# Side-chain substitutions in a nanobody against a PAAR protein

The target is a zinc-binding Pro-Ala-Ala-Arg (PAAR) domain-containing protein from Burkholderiaceae.

Target sequence: MHRKMIVQGDKTTKNGVVTTGDPTMTCGGKPLAFVGAEVSCPACNSTGKIANVMPYMPMTFCGGKQVALEDDICLCKCDPAPKLIASQSDMVMTM

Starting nanobody, numbered sequentially along the chain: QVQLQESGGGLVQAGGSLRLSCAASGNSFGLYLMGWYRQAPGKEREFVAAILLSGITFYADSVKGRFTISRDNAKNTVYLQMNSLKPEDTAVYYCASIAPRYWGQGTQVTVSS

This is the structural model for those sequences.
């Protein structure tokens, strides 16, 4: 089983956009996102944050940030929480 | 699969504090990401706070700085410490497993002016 890593600019199932990432860690020129990164969500007109869902393995990068993965959720005003959609397949977490 | 039981609700004066508890049991995947939602009369249920098994926390902007979510993993219990309460915090507060989604039955919090 593997899950693709999320980058800044990636979308959610409700057309949210990941607006923050760590510029010191990029994939295809886009910063990697992390747990707690911001997501602009137009469906509920709020800013959400990325939270991991199972299954995952702890993996941190510079500054102690936990990697965000496809199908992680956006904790915003939407219920159920939207899921993240990965735009790239080069960087993945294998579990 | 996951059972959730809230406690600690009640009537409190504005500016006061209250601590909610949520005892959880069941499938361990359902205990990974736990949180609190609330529903005021005539409004939709809204997100309040969440906590990962690792201890990482998330807060709605409306409660940031006033509410603190925590958990005791040995007891499978999640807490919501609510400080500086306002009348607009009046709602039924629901404990939740967020993904997969399960709800508690809710506990009433009423903040009087």
């Amino acid at each position: 089983m593997h899950r693709k890593m999320i980058v800044q600019g990636d979308k959610t199932t409700k057309n949210g956009v990941v607006t923050t990432g760590d510029p010191t860690m990029t994939c295809g020129g886009k910063p990697l996102a992390f747990v707690g990164a911001e997501v602009s969500c137009p469906a509920c007109n709020s800013t959400g944050k990325i939270a991991n869902v199972m299954p995952y393995m702890p993996m941190t990068f510079c500054g102690g940030k936990q990697v965000a993965l496809e199908d992680d959720i956006c904790l915003c005003k939407c219920d159920p929480a939207p899921k993240l959609i990965a735009s790239q397949s080069d960087m993945v977490m294998t579990m | 699969q996951v059972q959730l039981q809230e406690s600690g609700g009640g009537l409190v004066q504005a500016g006061g504090s209250l601590r909610l508890s949520c005892a959880a049991s069941g499938n361990s995947f359902g205990l990974y990401l736990m949180g609190w939602y609330r529903q005021a009369p005539g409004k939709e249920r809204e997100f309040v706070a969440a906590i990962l098994l690792s201890g990482i926390t998330f807060y709605a902007d409306s409660v940031k700085g006033r509410f603190t979510i925590s958990r005791d993993n040995a007891k499978n219990t999640v807490y919501l410490q609510m400080n500086s309460l306002k009348p607009e915090d009046t709602a039924v507060y629901y404990c939740a497993s967020i993904a997969p989604r399960y709800w508690g039955q809710g506990t009433q919090v009423t903040v009087s002016s």

All structures and binding outcomes here are computed predictions, not experimental measurements.

## Trial 1: F58->Y + R101->G

One would expect the F58->Y + R101->G variant to bind more weakly than the starting design, which remains the current lead. Originally, F58 in CDR2 rests against target K49, I50, A51 and L75, while R101 in CDR3 forms a salt bridge with target D79. The variant cannot be placed reliably on the target. Either the added hydroxyl or the lost charge could be responsible.

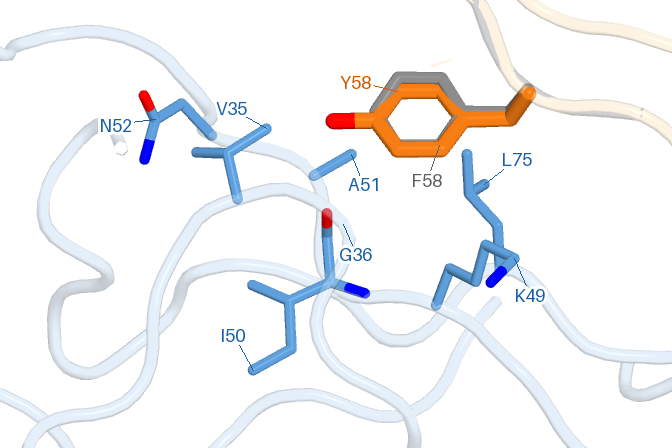
F58->Y overlaid on the earlier pose near target K49, I50, A51 and L75, with the old side chain gray, the new one orange and target residues blue. These views use one predicted model apiece and draw its polar contacts as dashes; the discussion ignores those that don't recur across predictions.

## Trial 2: R101->H

R101->H alone presumably makes the binder inferior to the current lead. Histidine is shorter than arginine and mostly neutral, so it is unlikely to sustain the salt bridge to target D79. No dependable binding mode emerges, suggesting that this charge pair matters.

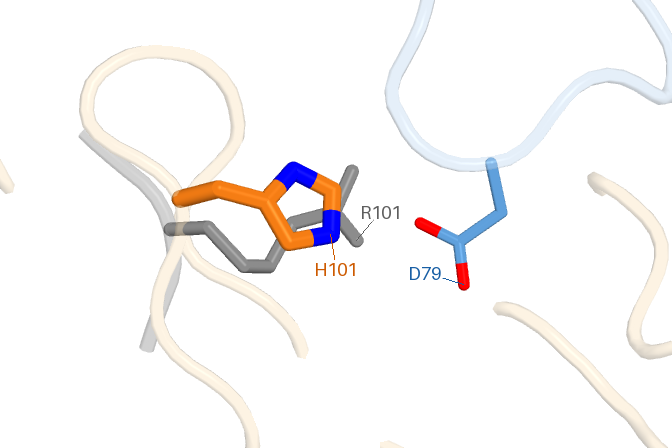
R101->H beside target D79.

## Trial 3: L33->T + A50->V

With L33->T + A50->V, predicted binding comes out weaker than for the current lead. Binder L33 in CDR1 contacts target A51 and I73, whereas binder A50 in CDR2 only grazes target L75. The variant's placement is uncertain. Threonine may cover the nonpolar patch poorly, or valine may crowd it.

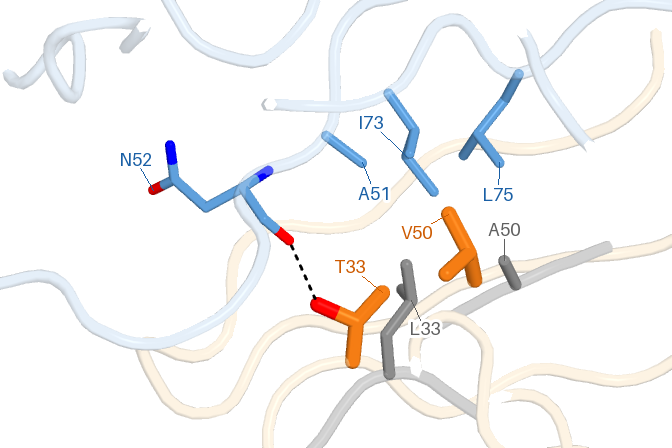
L33->T + A50->V near target A51, I73 and L75.

## Trial 4: Y32->N + F58->L

Once Y32->N + F58->L is introduced, the modelled interaction strengthens greatly, and this variant becomes the current lead. In CDR1, Y32 lies against target V53, M54 and Y56. N32 gives up V53 but keeps the other two and adds a hydrogen bond to Y56. Binder L58 retains target A51 and reaches V35, losing K49, I50 and L75, while binder L33 loses target I73.

The new hydrogen bond is a plausible source of the gain, although this trial cannot separate the two substitutions.

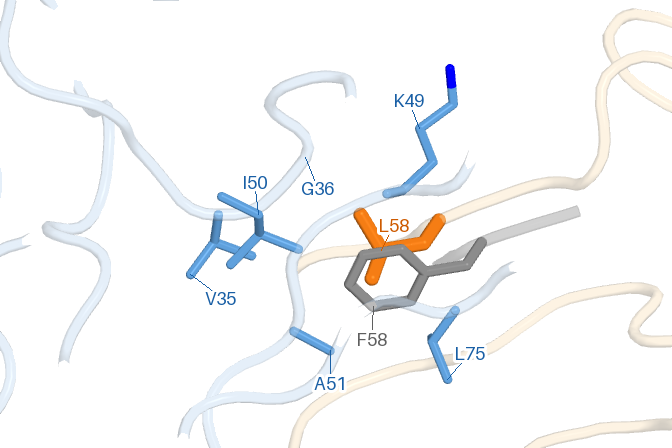
F58->L among target V35, K49, I50, A51 and L75.

## Trial 5: F29->Y + Y59->S

One would expect the F29->Y + Y59->S variant to bind more tightly than the current lead, and both substitutions are carried forward. In CDR1, either ring at position 29 meets target M54 and P55. In CDR2, either residue at 59 merely brushes target K49. Elsewhere, binder L33 regains target I73, and binder K64 approaches the like-charged target K49. The unchanged contacts at the substituted positions do not explain the gain.

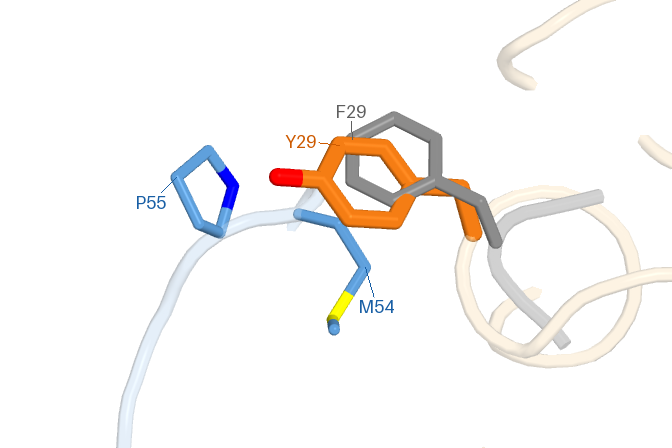
F29->Y beside target M54 and P55.

## Trial 6: I98->T

I98->T presumably makes the binder far inferior to the current lead. This CDR3 isoleucine only skims target I73 and L75, yet threonine leaves no reliable complex. A hydroxyl may be unwelcome in these nonpolar surroundings, though such light contact hardly explains so large a loss.

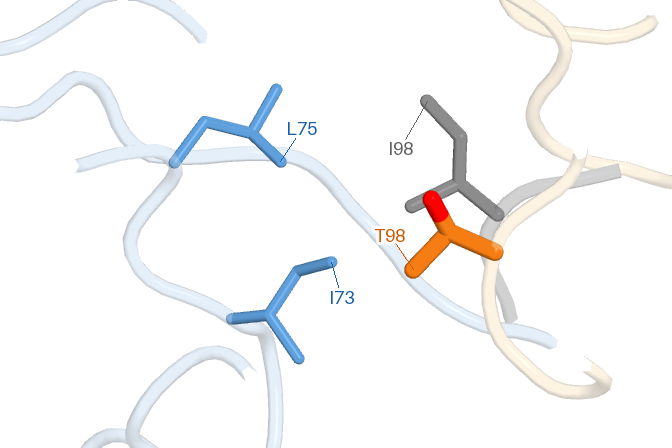
I98->T near target I73 and L75.

## Trial 7: L58->F

With L58->F, computed binding comes out stronger, and the variant becomes the current lead. Leucine at this stage contacts target K49 and A51, and the restored phenylalanine adds I50 and L75. Its broad ring appears to cover these strand residues more fully. By inference, the gain in trial 4 comes from N32 rather than L58.

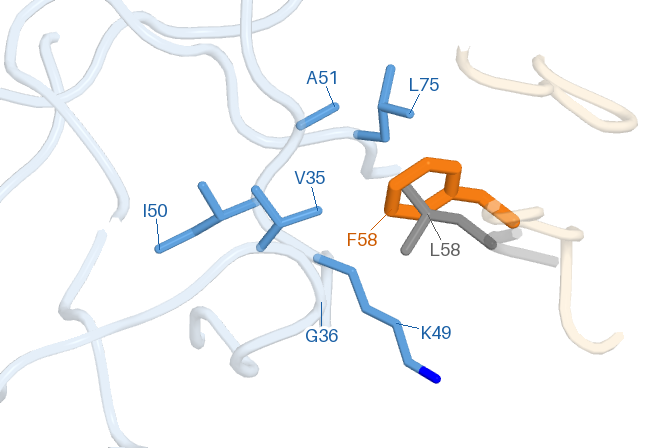
L58->F against target K49, I50, A51 and L75.

## Trial 8: F58->A + I98->M

Once F58->A + I98->M is introduced, the predicted interaction weakens sharply. Alanine removes the ring spanning target K49, I50, A51 and L75, and flexible methionine replaces a branched side chain now resting on target L75. The variant has no trustworthy pose. Lost packing is a likely cause, but each substitution's share is unknown.

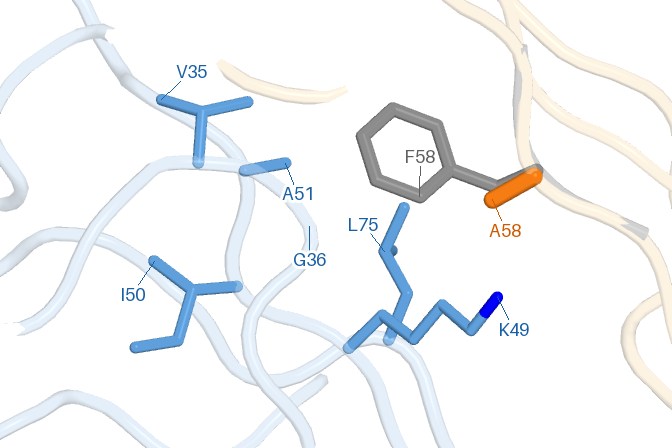
F58->A overlaid on the earlier pose near target K49, I50, A51 and L75.

## Trial 9: Y29->Q + L33->A

One would expect the Y29->Q + L33->A variant to bind far more weakly than the current lead. Glutamine removes the ring facing target M54 and P55, and alanine truncates the side chain reaching target A51 and I73. No clear binding mode remains, perhaps because two CDR1 contacts lose nonpolar surface together.

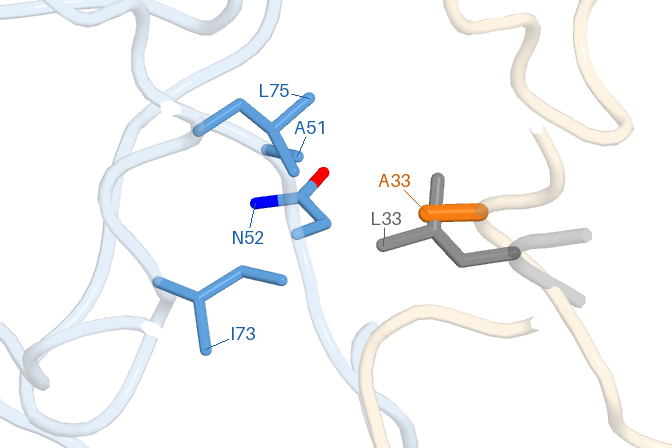
L33->A near target A51, N52, I73 and L75.

## Trial 10: I98->M + A99->L

I98->M + A99->L presumably leaves the binder much poorer than the current lead. These CDR3 neighbours sit against target L75 and V53, respectively, and the variant cannot be positioned with confidence. Leucine may be too bulky for alanine's place. However, M98 also appears in trial 8 and could contribute to both losses.

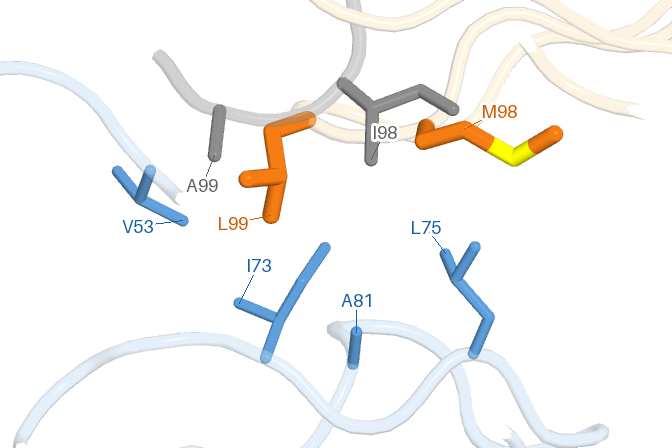
I98->M + A99->L near target V53, I73, L75 and A81.

## Trial 11: Y29->F

With Y29->F, predicted binding comes out about equal to that of the current lead, which keeps Y29. Both rings contact target M54 and P55, so the hydroxyl seems dispensable. This hints that the gain in trial 5 owes more to Y59->S, although that substitution is not tested alone.

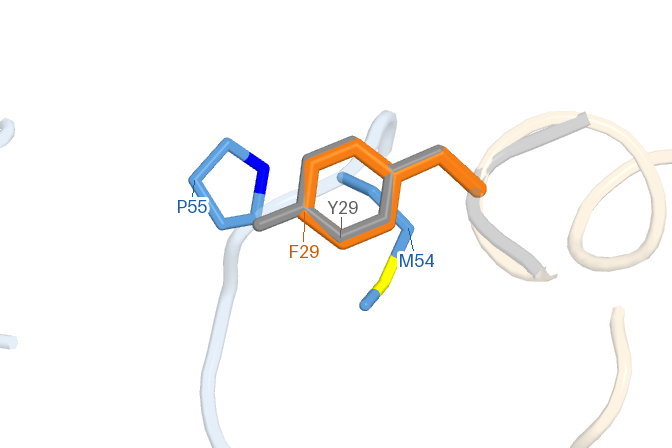
Y29->F beside target M54 and P55.

## Trial 12: N32->D + F58->H

Once N32->D + F58->H is introduced, the modelled interaction weakens greatly. In the current lead, N32 hydrogen-bonds to target Y56 and to the backbone of target N52. Aspartate has a similar shape but is charged and lacks the amide donor, while histidine puts a more polar ring by target A51 and L75. Either could explain the absence of a credible pose.

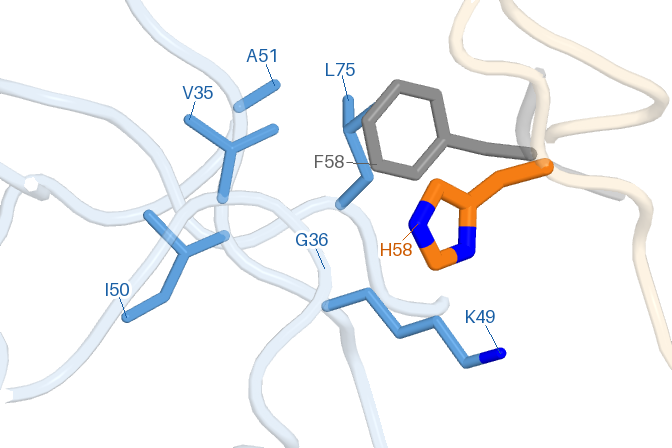
F58->H overlaid on the earlier pose near target K49, I50, A51 and L75.

## Trial 13: N32->Y + R101->I

One would expect the N32->Y + R101->I variant to bind much more weakly than the current lead. It removes both the amide that bonds to target N52 and Y56 and the charge that pairs with target D79. Its placement is unresolved, and both polar losses may contribute.

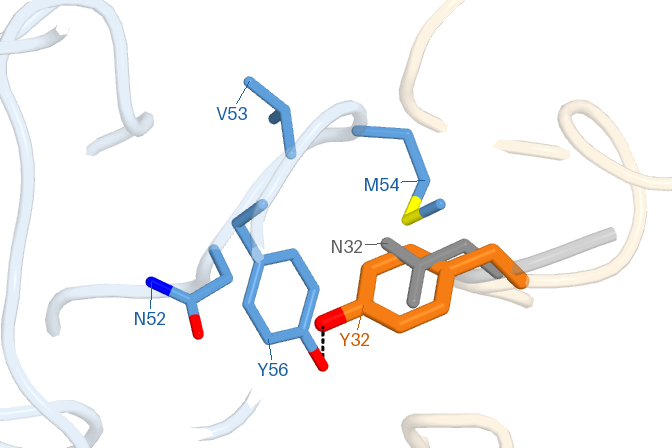
N32->Y near target N52, V53, M54 and Y56.

## Trial 14: Y29->S

Y29->S presumably makes the binder far inferior to the current lead. Serine is small and polar, with little surface to offer target M54 and P55. Because this substitution alone leaves no reliable complex, the ring appears to be an important anchor.

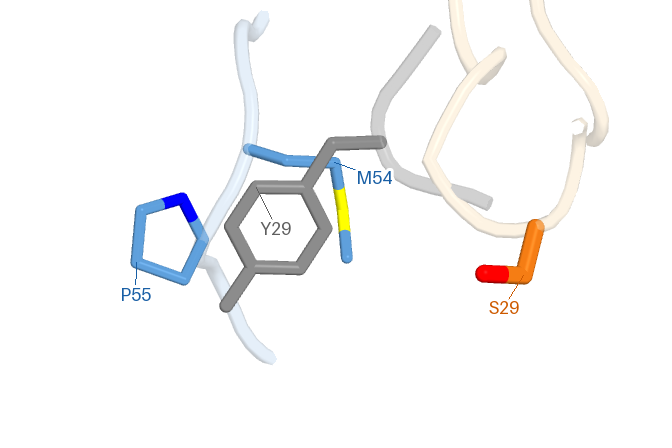
Y29->S overlaid on the earlier pose beside target M54 and P55.

## Trial 15: Y29->N

With Y29->N, computed binding comes out far weaker than for the current lead. The pose is again uncertain. Methionine and proline commonly pack well against aromatic faces, and a short amide probably cannot offer target M54 and P55 an equivalent.

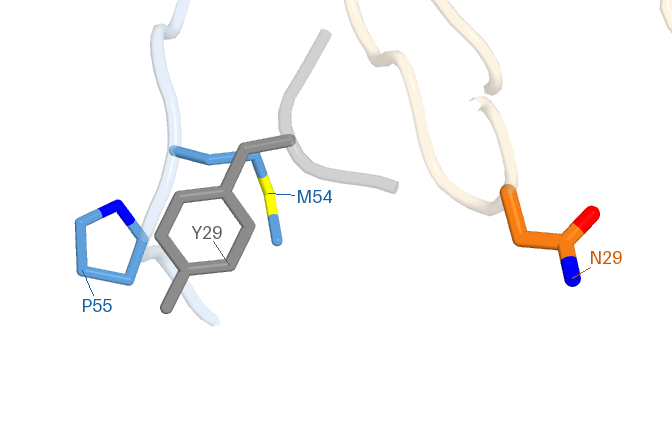
Y29->N overlaid on the earlier pose beside target M54 and P55.

## Trial 16: L52->F

Once L52->F is introduced, the predicted interaction weakens sharply. Binder L52 in CDR2 makes only glancing contact with target V35, N52 and Y56, and the larger ring yields no convincing complex. Crowding is one possible reason, since light contact need not mean spare room.

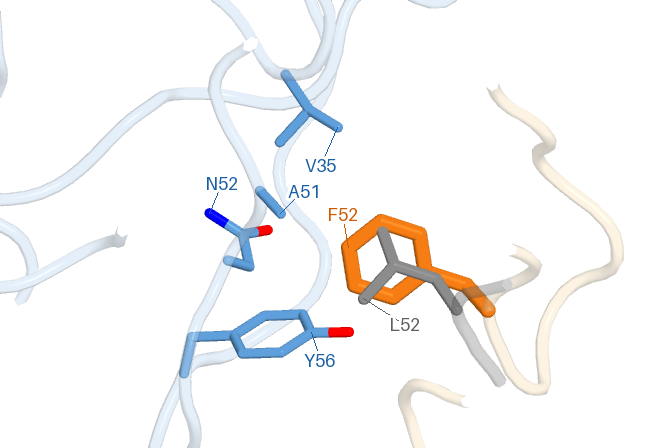
L52->F near target V35, A51, N52 and Y56.

## Trial 17: Y29->T

One would expect the Y29->T variant to bind far more weakly than the current lead. It has no well-defined placement. Threonine's methyl group is apparently no replacement for a ring against target M54 and P55.

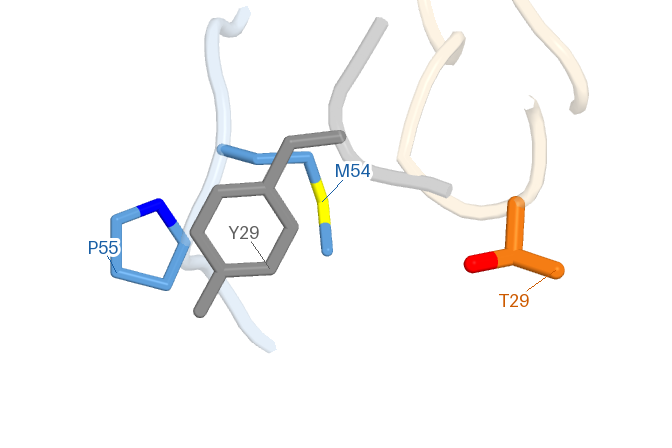
Y29->T overlaid on the earlier pose beside target M54 and P55.

## Trial 18: I56->V + F58->L

I56->V + F58->L presumably makes the binder much poorer than the current lead. In CDR2, I56 rests on target V35, which the shorter valine scarcely reaches. L58 keeps target K49 but loses I50, A51 and L75, and a new contact between binder L52 and target N52 does not compensate. Trial 7 already favors phenylalanine at 58, and the larger gap here suggests that valine adds its own cost.

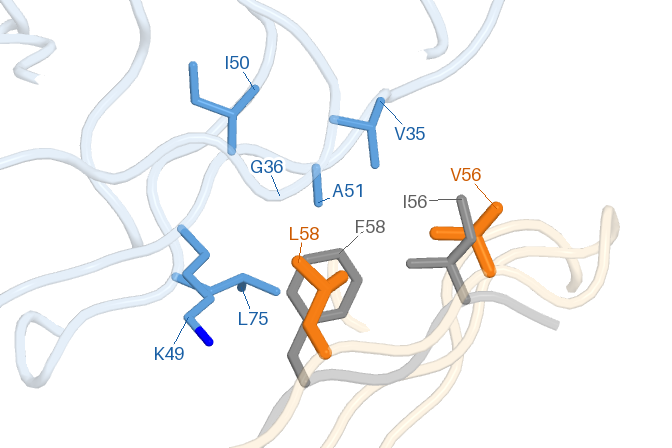
I56->V + F58->L near target V35, K49, I50, A51 and L75.

## Trial 19: N32->F + F58->V

With N32->F + F58->V, predicted binding comes out far weaker than for the current lead. F32 touches target N52, V53, M54 and Y56 but forfeits both hydrogen bonds, and V58 reaches only target K49.

Other contacts shift too. Binder Y29 and A99 lose target P55 and V53, respectively, while binder L52 and I56 gain target N52 and Q66. Binder D61 also nears the like-charged target E38. The added packing seems unable to replace what is lost.

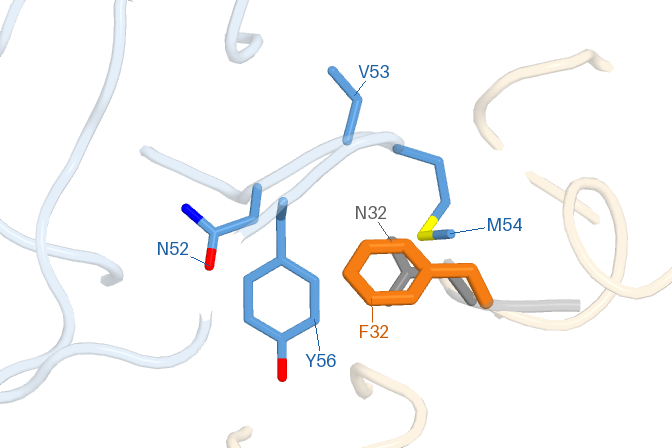
N32->F near target N52, V53, M54 and Y56.

## The resulting design and what the target favors

The best design overall comes from trial 7: QVQLQESGGGLVQAGGSLRLSCAASGNSYGLNLMGWYRQAPGKEREFVAAILLSGITFSADSVKGRFTISRDNAKNTVYLQMNSLKPEDTAVYYCASIAPRYWGQGTQVTVSS

It carries F29->Y + Y32->N + Y59->S, has a confidently modelled interface, and is predicted to bind far better than the starting nanobody.

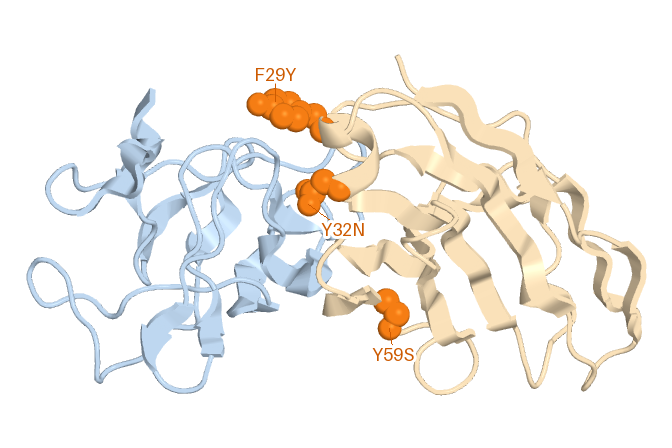
The whole final complex, with the target pale blue, the binder pale orange and side chains that differ from the start as orange spheres.

The predictions favor two aromatic anchors on the binder: tyrosine or phenylalanine at 29 against target M54 and P55, and phenylalanine at 58 across target K49, I50, A51 and L75. They also favor two polar partners: asparagine at 32, bonding to target Y56 and the N52 backbone, and arginine at 101, pairing with target D79.

Around these, the favored design keeps nonpolar side chains, with L33 on target A51 and I73, I56 on target V35, I98 and framework F47 on target L75, and A99 on target V53. Of these, only I98 is tested alone. Binder S59 is retained without an evident contact role.

The predictions argue against non-aromatic polar residues at binder position 29, smaller side chains at 58, threonine at 98, phenylalanine at 52 and loss of the charge at 101. Paired substitutions also caution against giving up the amide at 32.